User: The target is lysozyme, an enzyme that cuts bacterial cell walls, and the binder is an 88-residue minibinder.

Target sequence: MKFRASNLLIQKLKEFEGLRLVAYKPTKAERWYTIGYGHSAGDVRAGMRITEEKAEELLKRDLFFVEKFINGIPKVKTQGQFDALVSFTYNVGIGNLKRSTLLKKIMHDAPTSEIQREFMKWVYSGGKKLDGLVKRRRWESQRWVE

Starting binder sequence: MKTYEDAFDELEAEFGGPANRIFLRSLYAVLLAGLPNLEAVIEALKKARDEYLARIKKGLTEEQYKEQKSAINSQYDYFVKLLKEADQ

What is the binding site like?

Reply: It spans a target loop around Arg31 and Trp32, a mostly helical stretch from Tyr90 to Thr101, and a segment from Lys121 to Gly127. It offers basic side chains, aromatic rings and exposed backbone. All structures and outcomes here are computed predictions about the interface, not measurements.

User: The starting design is the current lead for round one. Assume binder Asn20 to Ser is introduced. Is binding predicted to drop?

Reply: Yes, it is predicted to drop sharply. Asn20, in the binder's second helix, hydrogen-bonds to target Asn96 and the backbone of target Val92. The shorter serine may not reach them, though the variant has no reliable bound structure to show this.

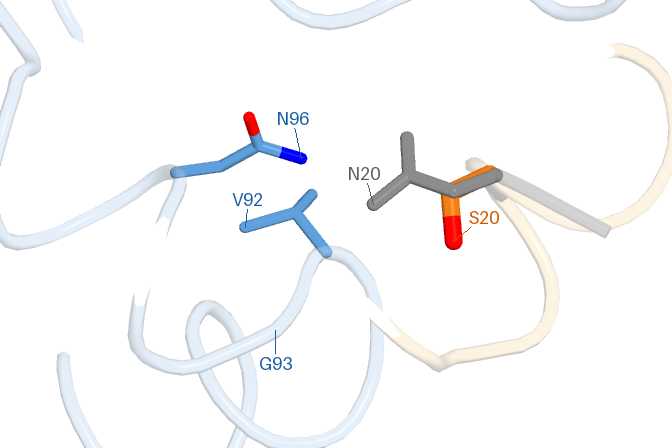
Binder Asn20 to Ser beside target Val92 and Asn96, with the old side chain gray, the new one orange and target residues blue. These views use one predicted model apiece and draw its polar contacts as dashes; the discussion ignores those that don't recur across predictions.

User: Any binding penalty from binder Ala19 to His?

Reply: Yes, a large predicted penalty. Ala19, in the same helix, nestles against target Asn91 and Val92, and its backbone hydrogen-bonds to target Ser125 and the Asn91 backbone. The variant cannot be placed with confidence; the ring is plausibly too big for the space.

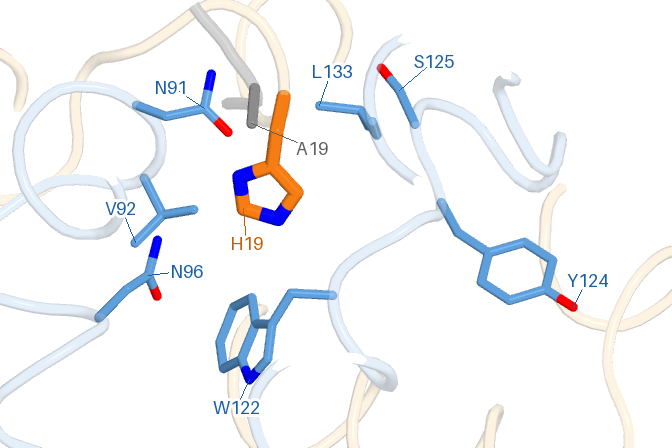
Binder Ala19 to His among target Asn91, Val92 and Ser125.

User: Is the binder's Gly17 to Phe variant predicted to bind more strongly?

Reply: No, it is predicted to bind far more weakly. Gly17 lies in a binder loop, just grazing target Tyr90 and Asn91. The new contacts are uncertain, but the turn may need glycine's small size or backbone freedom.

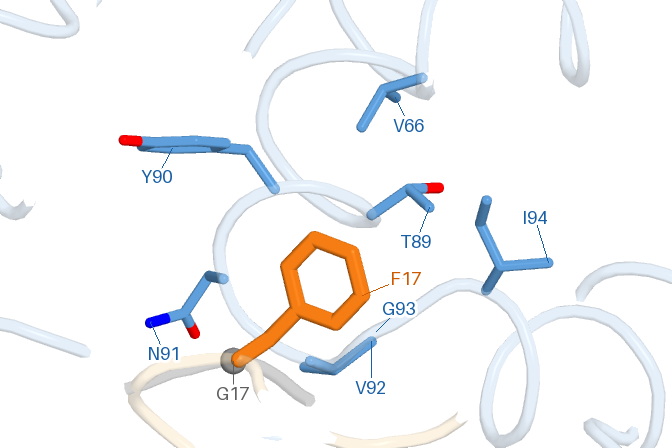
Binder Gly17 to Phe near target Tyr90 and Asn91.

User: Explain whether binder Glu14 to Phe gains or loses affinity against the current lead.

Reply: It loses predicted affinity. Glu14, in the first helix, forms salt bridges with target Lys98 and Arg99 and backbone hydrogen bonds with target Ile94 and Gly95. No dependable complex emerges for the variant, but an uncharged ring cannot keep those salt bridges.

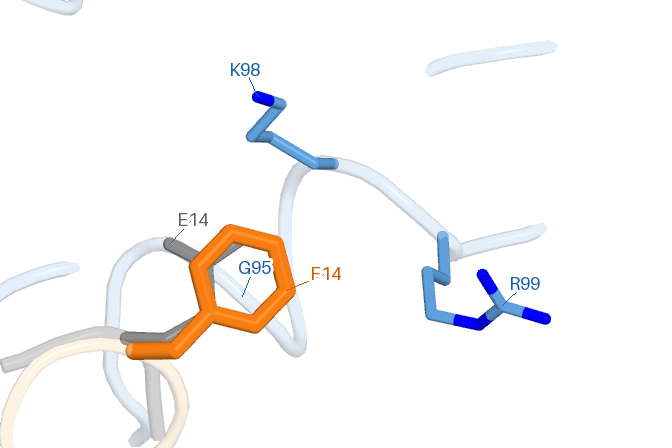
Binder Glu14 to Phe beside target Gly95, Lys98 and Arg99.

User: Does binder Gln75 to Asn improve binding?

Reply: No, it is a predicted regression. Gln75, in the fourth helix, only brushes target Asn96. Asparagine keeps the amide with less reach, but its placement is uncertain, and so faint a contact does not explain the loss.

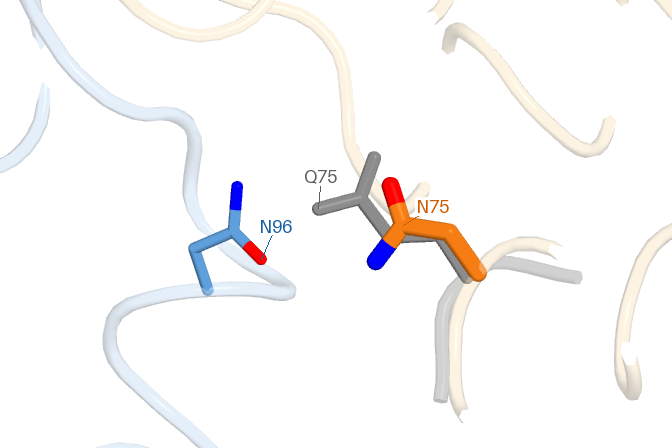
Binder Gln75 to Asn near target Asn96.

User: Assume binder Phe15 to Val is introduced. Is binding predicted to drop?

Reply: Yes, the predicted drop is steep. Phe15, in the first helix, rests against target Gly95, Asn96 and Arg99. Valine is also hydrophobic but probably too small to cover that surface, an inference made without a trustworthy model of the variant.

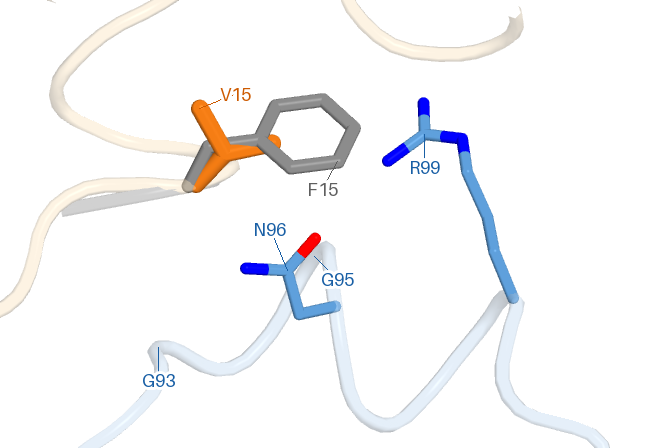
Binder Phe15 to Val beside target Gly95, Asn96 and Arg99.

User: Any binding penalty from binder Glu12 to Ala?

Reply: None; it is a large predicted bonus, and this variant becomes the current lead. Glu12, in the first helix, makes a salt bridge with target Arg31 and a hydrogen bond to target Trp32. Alanine simply sits against Trp32.

Elsewhere, binder Asp9, Ile22 and Arg25 gain packing with target Trp32, Gly126 and Thr27 respectively, while binder Gln64 loses its hydrogen bond to target Tyr124. A methyl group may let the surfaces settle together without the cost of stripping water from a charge.

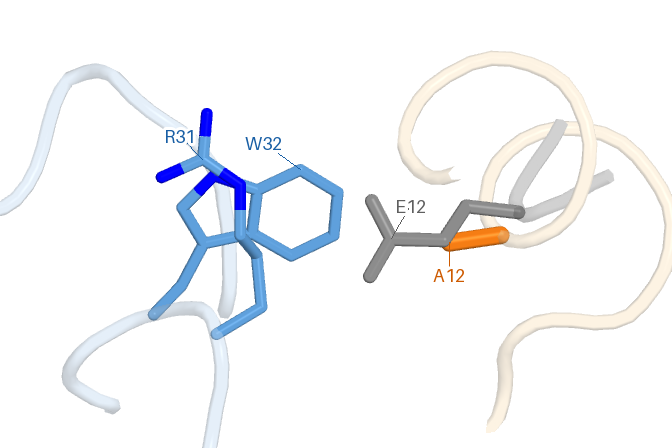
Binder Glu12 to Ala beside target Arg31 and Trp32.

User: On this lead, is binder Ala19 to His predicted to bind more strongly?

Reply: No, it is again predicted to bind far more weakly. Histidine meets target Val92 and Trp122, but gives up alanine's packing with target Asn91 and its backbone hydrogen bonds to target Asn91 and Ser125. Binder Tyr52 and Glu67 also lose hydrogen bonds to target Gly126 and Thr101, suggesting that the bulk shifts the wider interface.

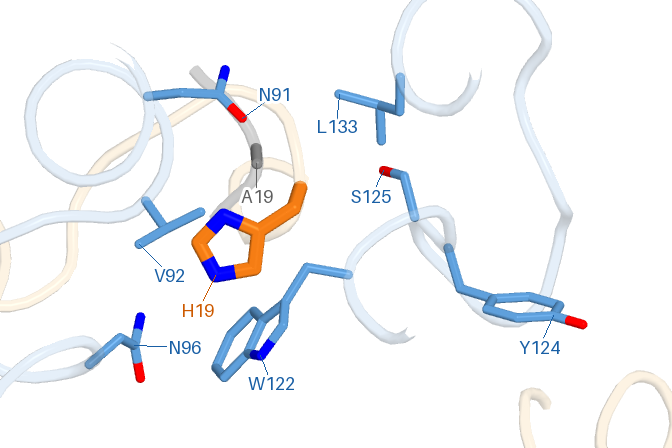
Binder Ala19 to His among target Asn91, Val92, Trp122 and Ser125.

User: Does binder Gln64 to Met gain or lose affinity?

Reply: Neither; predicted affinity is about the same, so the mutation is not kept. This fourth-helix position trades packing on target Tyr124 for packing on target Lys121. Binder Tyr28 gains contact with target Ala29 while binder Arg25 loses its packing with target Thr27, and the exchanges seem to cancel.

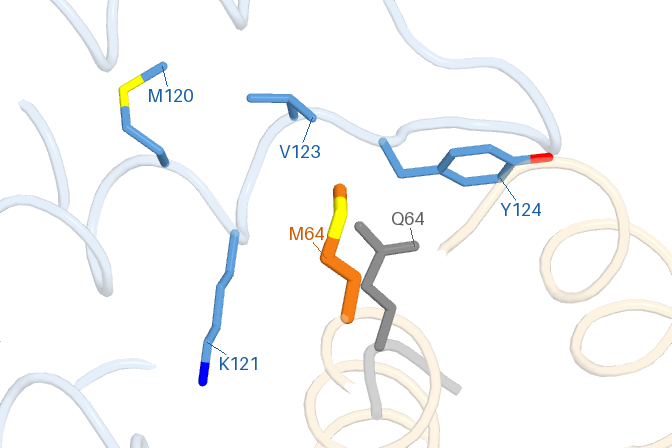
Binder Gln64 to Met near target Lys121 and Tyr124.

User: Does binder Glu14 to Gly represent an improvement?

Reply: No, a large predicted regression. The backbone hydrogen bonds to target Ile94 and Gly95 survive, but the packing on Gly95 and the salt bridge to target Lys98 disappear. The side chain appears to matter, and glycine may also loosen the helix.

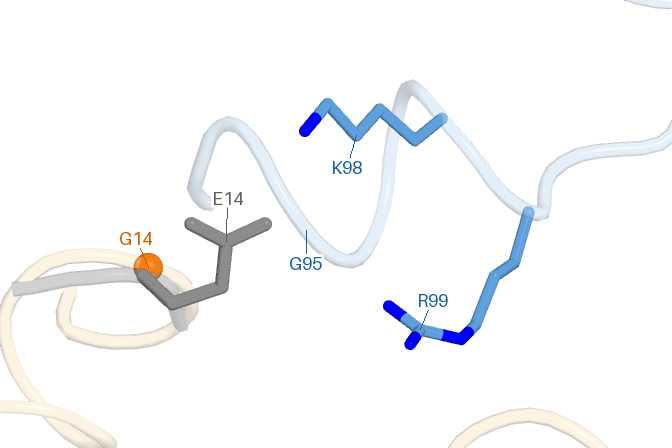
Binder Glu14 to Gly beside target Gly95, Lys98 and Arg99.

User: Assume binder Glu14 to Tyr is introduced instead. Is binding predicted to drop?

Reply: Yes, it is predicted to drop, though less than with glycine. Tyrosine keeps the backbone bonds and the packing on target Gly95, but offers target Lys98 a hydrogen bond in place of a salt bridge. All three replacements remove the negative charge and fare worse, suggesting that this basic patch favors an acid.

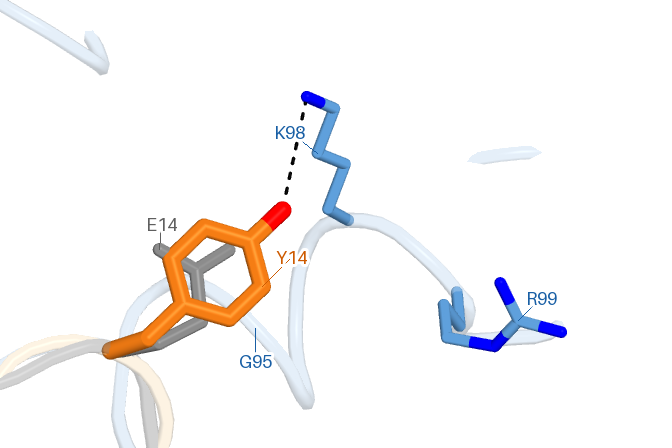
Binder Glu14 to Tyr beside target Gly95, Lys98 and Arg99.

User: Any binding penalty from binder Arg21 to Thr?

Reply: Yes, a predicted penalty. In the current lead, Arg21 reaches from the second helix to hydrogen-bond with the backbone of target Gly38. Threonine merely skims target Glu30 and is probably too short to span the gap.

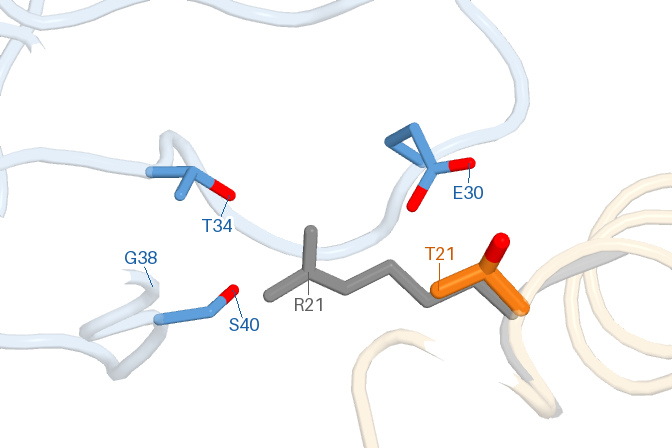
Binder Arg21 to Thr near target Glu30 and Gly38.

User: Is the binder's Ser70 to Lys variant predicted to bind more strongly?

Reply: Yes, it is predicted to bind much more strongly, and Lys70 joins Ala12 in the current lead. Ser70, in the fourth helix, has no consistent partner, whereas lysine hydrogen-bonds to target Thr101 and the backbone of target Arg99. Its length likely brings a donor within reach of both. Binder Tyr28, Gln64 and Glu67 also gain packing with target Ala29, Lys121 and Thr101 respectively, though binder Arg25 loses its packing with target Thr27.

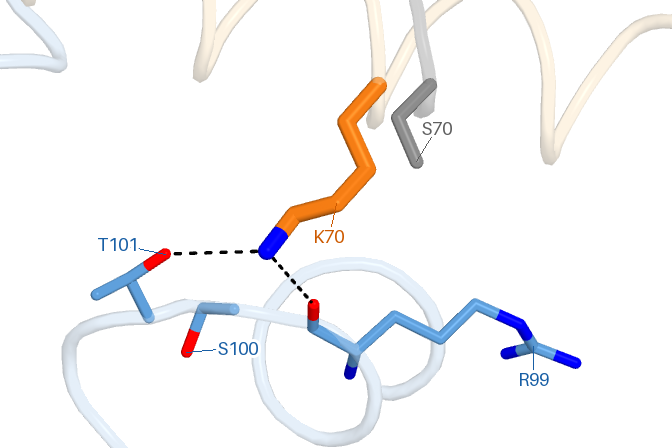
Binder Ser70 to Lys near target Arg99, Ser100 and Thr101.

User: Explain whether binder Leu32 to Val gains or loses affinity.

Reply: Neither; computed affinity is roughly conserved, and leucine stays. Leu32, in the second helix, lightly touches target Lys28 and Ala29, while valine makes no lasting contact. There seems to be little to lose here.

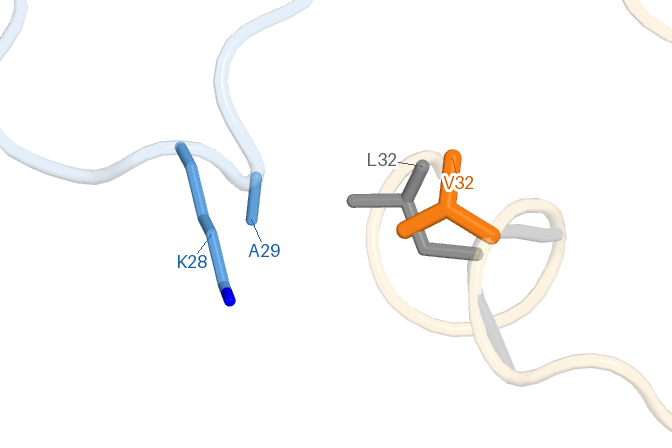
Binder Leu32 to Val near target Lys28 and Ala29.

User: Does binder Leu60 to Ala improve binding?

Reply: Yes, it is a predicted improvement, and it is carried into the current lead. Leu60, in a binder loop, leans on target Tyr124. Alanine keeps that contact and adds a hydrogen bond from its backbone to Tyr124. Binder Tyr52 gains packing and a hydrogen bond with target Gly127, while binder Gln64 loses its packing with target Lys121. The smaller side chain may let the loop approach more closely.

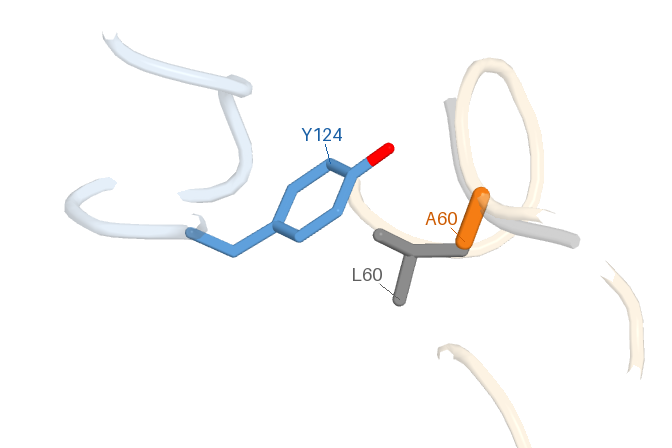
Binder Leu60 to Ala beside target Tyr124.

User: Assume binder Glu5 to Phe is introduced. Is binding predicted to drop?

Reply: No, it is predicted to stay about level, and the lead is unchanged. Glu5, in the first helix, forms a salt bridge with target Arg31 in the starting design but hardly meets it in the current lead. Phenylalanine finds no steady partner, so the position looks peripheral.

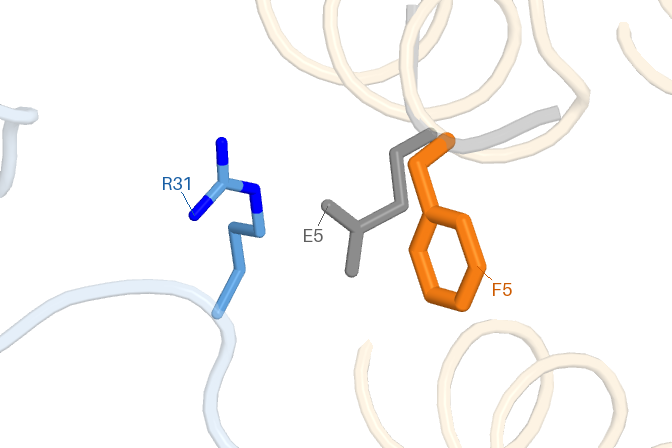
Binder Glu5 to Phe near target Arg31.

User: Any binding penalty from binder Asn20 to Gly?

Reply: Yes, a predicted penalty. Asn20 rests on target Val92 and hydrogen-bonds to its backbone, while glycine only grazes target Asn91. A new hydrogen bond from binder Gln64 to the backbone of target Met120 apparently fails to compensate. As in the serine round, the amide's reach seems to be missed.

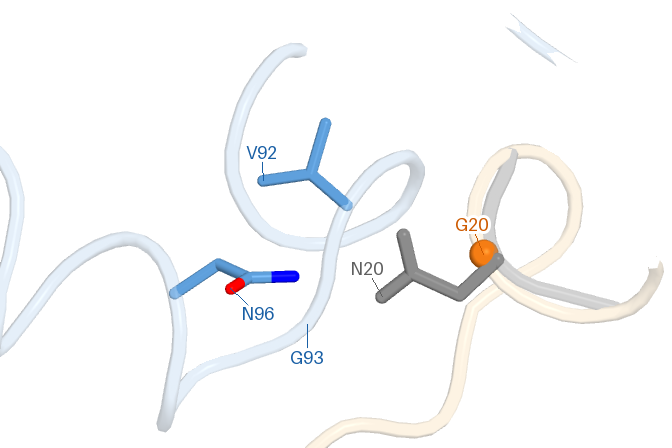
Binder Asn20 to Gly beside target Val92, Gly93 and Asn96.

User: Is the binder's Ala19 to Pro variant predicted to bind more strongly?

Reply: No, it is predicted to bind far more weakly. Proline touches target Asn91 and Leu133 and keeps the bond to target Ser125, but it has no backbone NH, and the hydrogen bond with the Asn91 backbone is lost. Binder Asn20 also loses its packing with target Val92, and binder Tyr52 its contacts with target Gly127. Histidine breaks the same Asn91 bond, which suggests that it is an anchor.

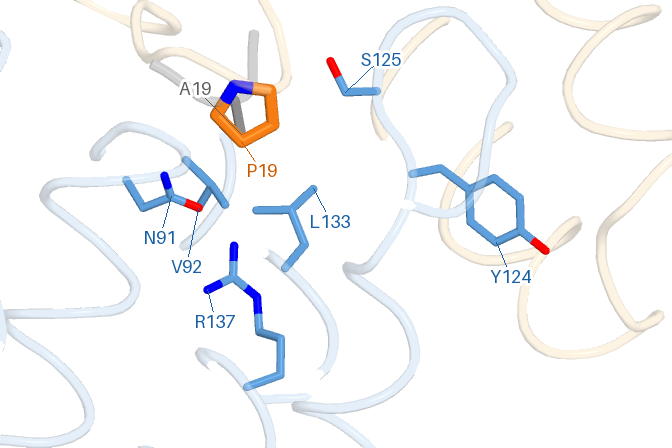
Binder Ala19 to Pro among target Asn91, Ser125 and Leu133.

User: Which design is best overall?

Reply: The binder combining Glu12 to Ala, Ser70 to Lys and Leu60 to Ala. It is predicted to bind far better than the start, with a confidently modelled interface.

Its sequence: MKTYEDAFDELAAEFGGPANRIFLRSLYAVLLAGLPNLEAVIEALKKARDEYLARIKKGATEEQYKEQKKAINSQYDYFVKLLKEADQ

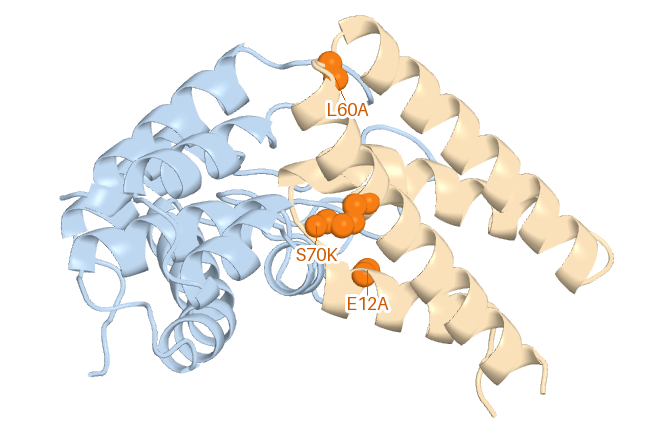
The whole final complex, with the target pale blue, the binder pale orange and the side chains that differ from the start as orange spheres.

User: What does this target want from a binder?

Reply: The predictions favor a close fit along target Tyr90 to Arg99. On the binder, that means an acid at position 14 facing target Lys98 and Arg99, a broad ring at 15, glycine at 17, a small residue with a free backbone NH at 19, and asparagine at 20 to reach the backbone of target Val92.

Around that center, they favor alanine at binder positions 12 and 60, against target Trp32 and Tyr124. Long polar side chains suit the wider gaps: binder Arg21, binder Lys70 toward target Arg99 and Thr101, and, for less clear reasons, binder Gln75. Binder positions 5, 32 and 64 tolerate the mutations tried, without gain.

They argue against bulk at binder positions 17 and 19, proline at 19, removing the charge at 14, and shortening the side chains at 15, 20, 21 or 75.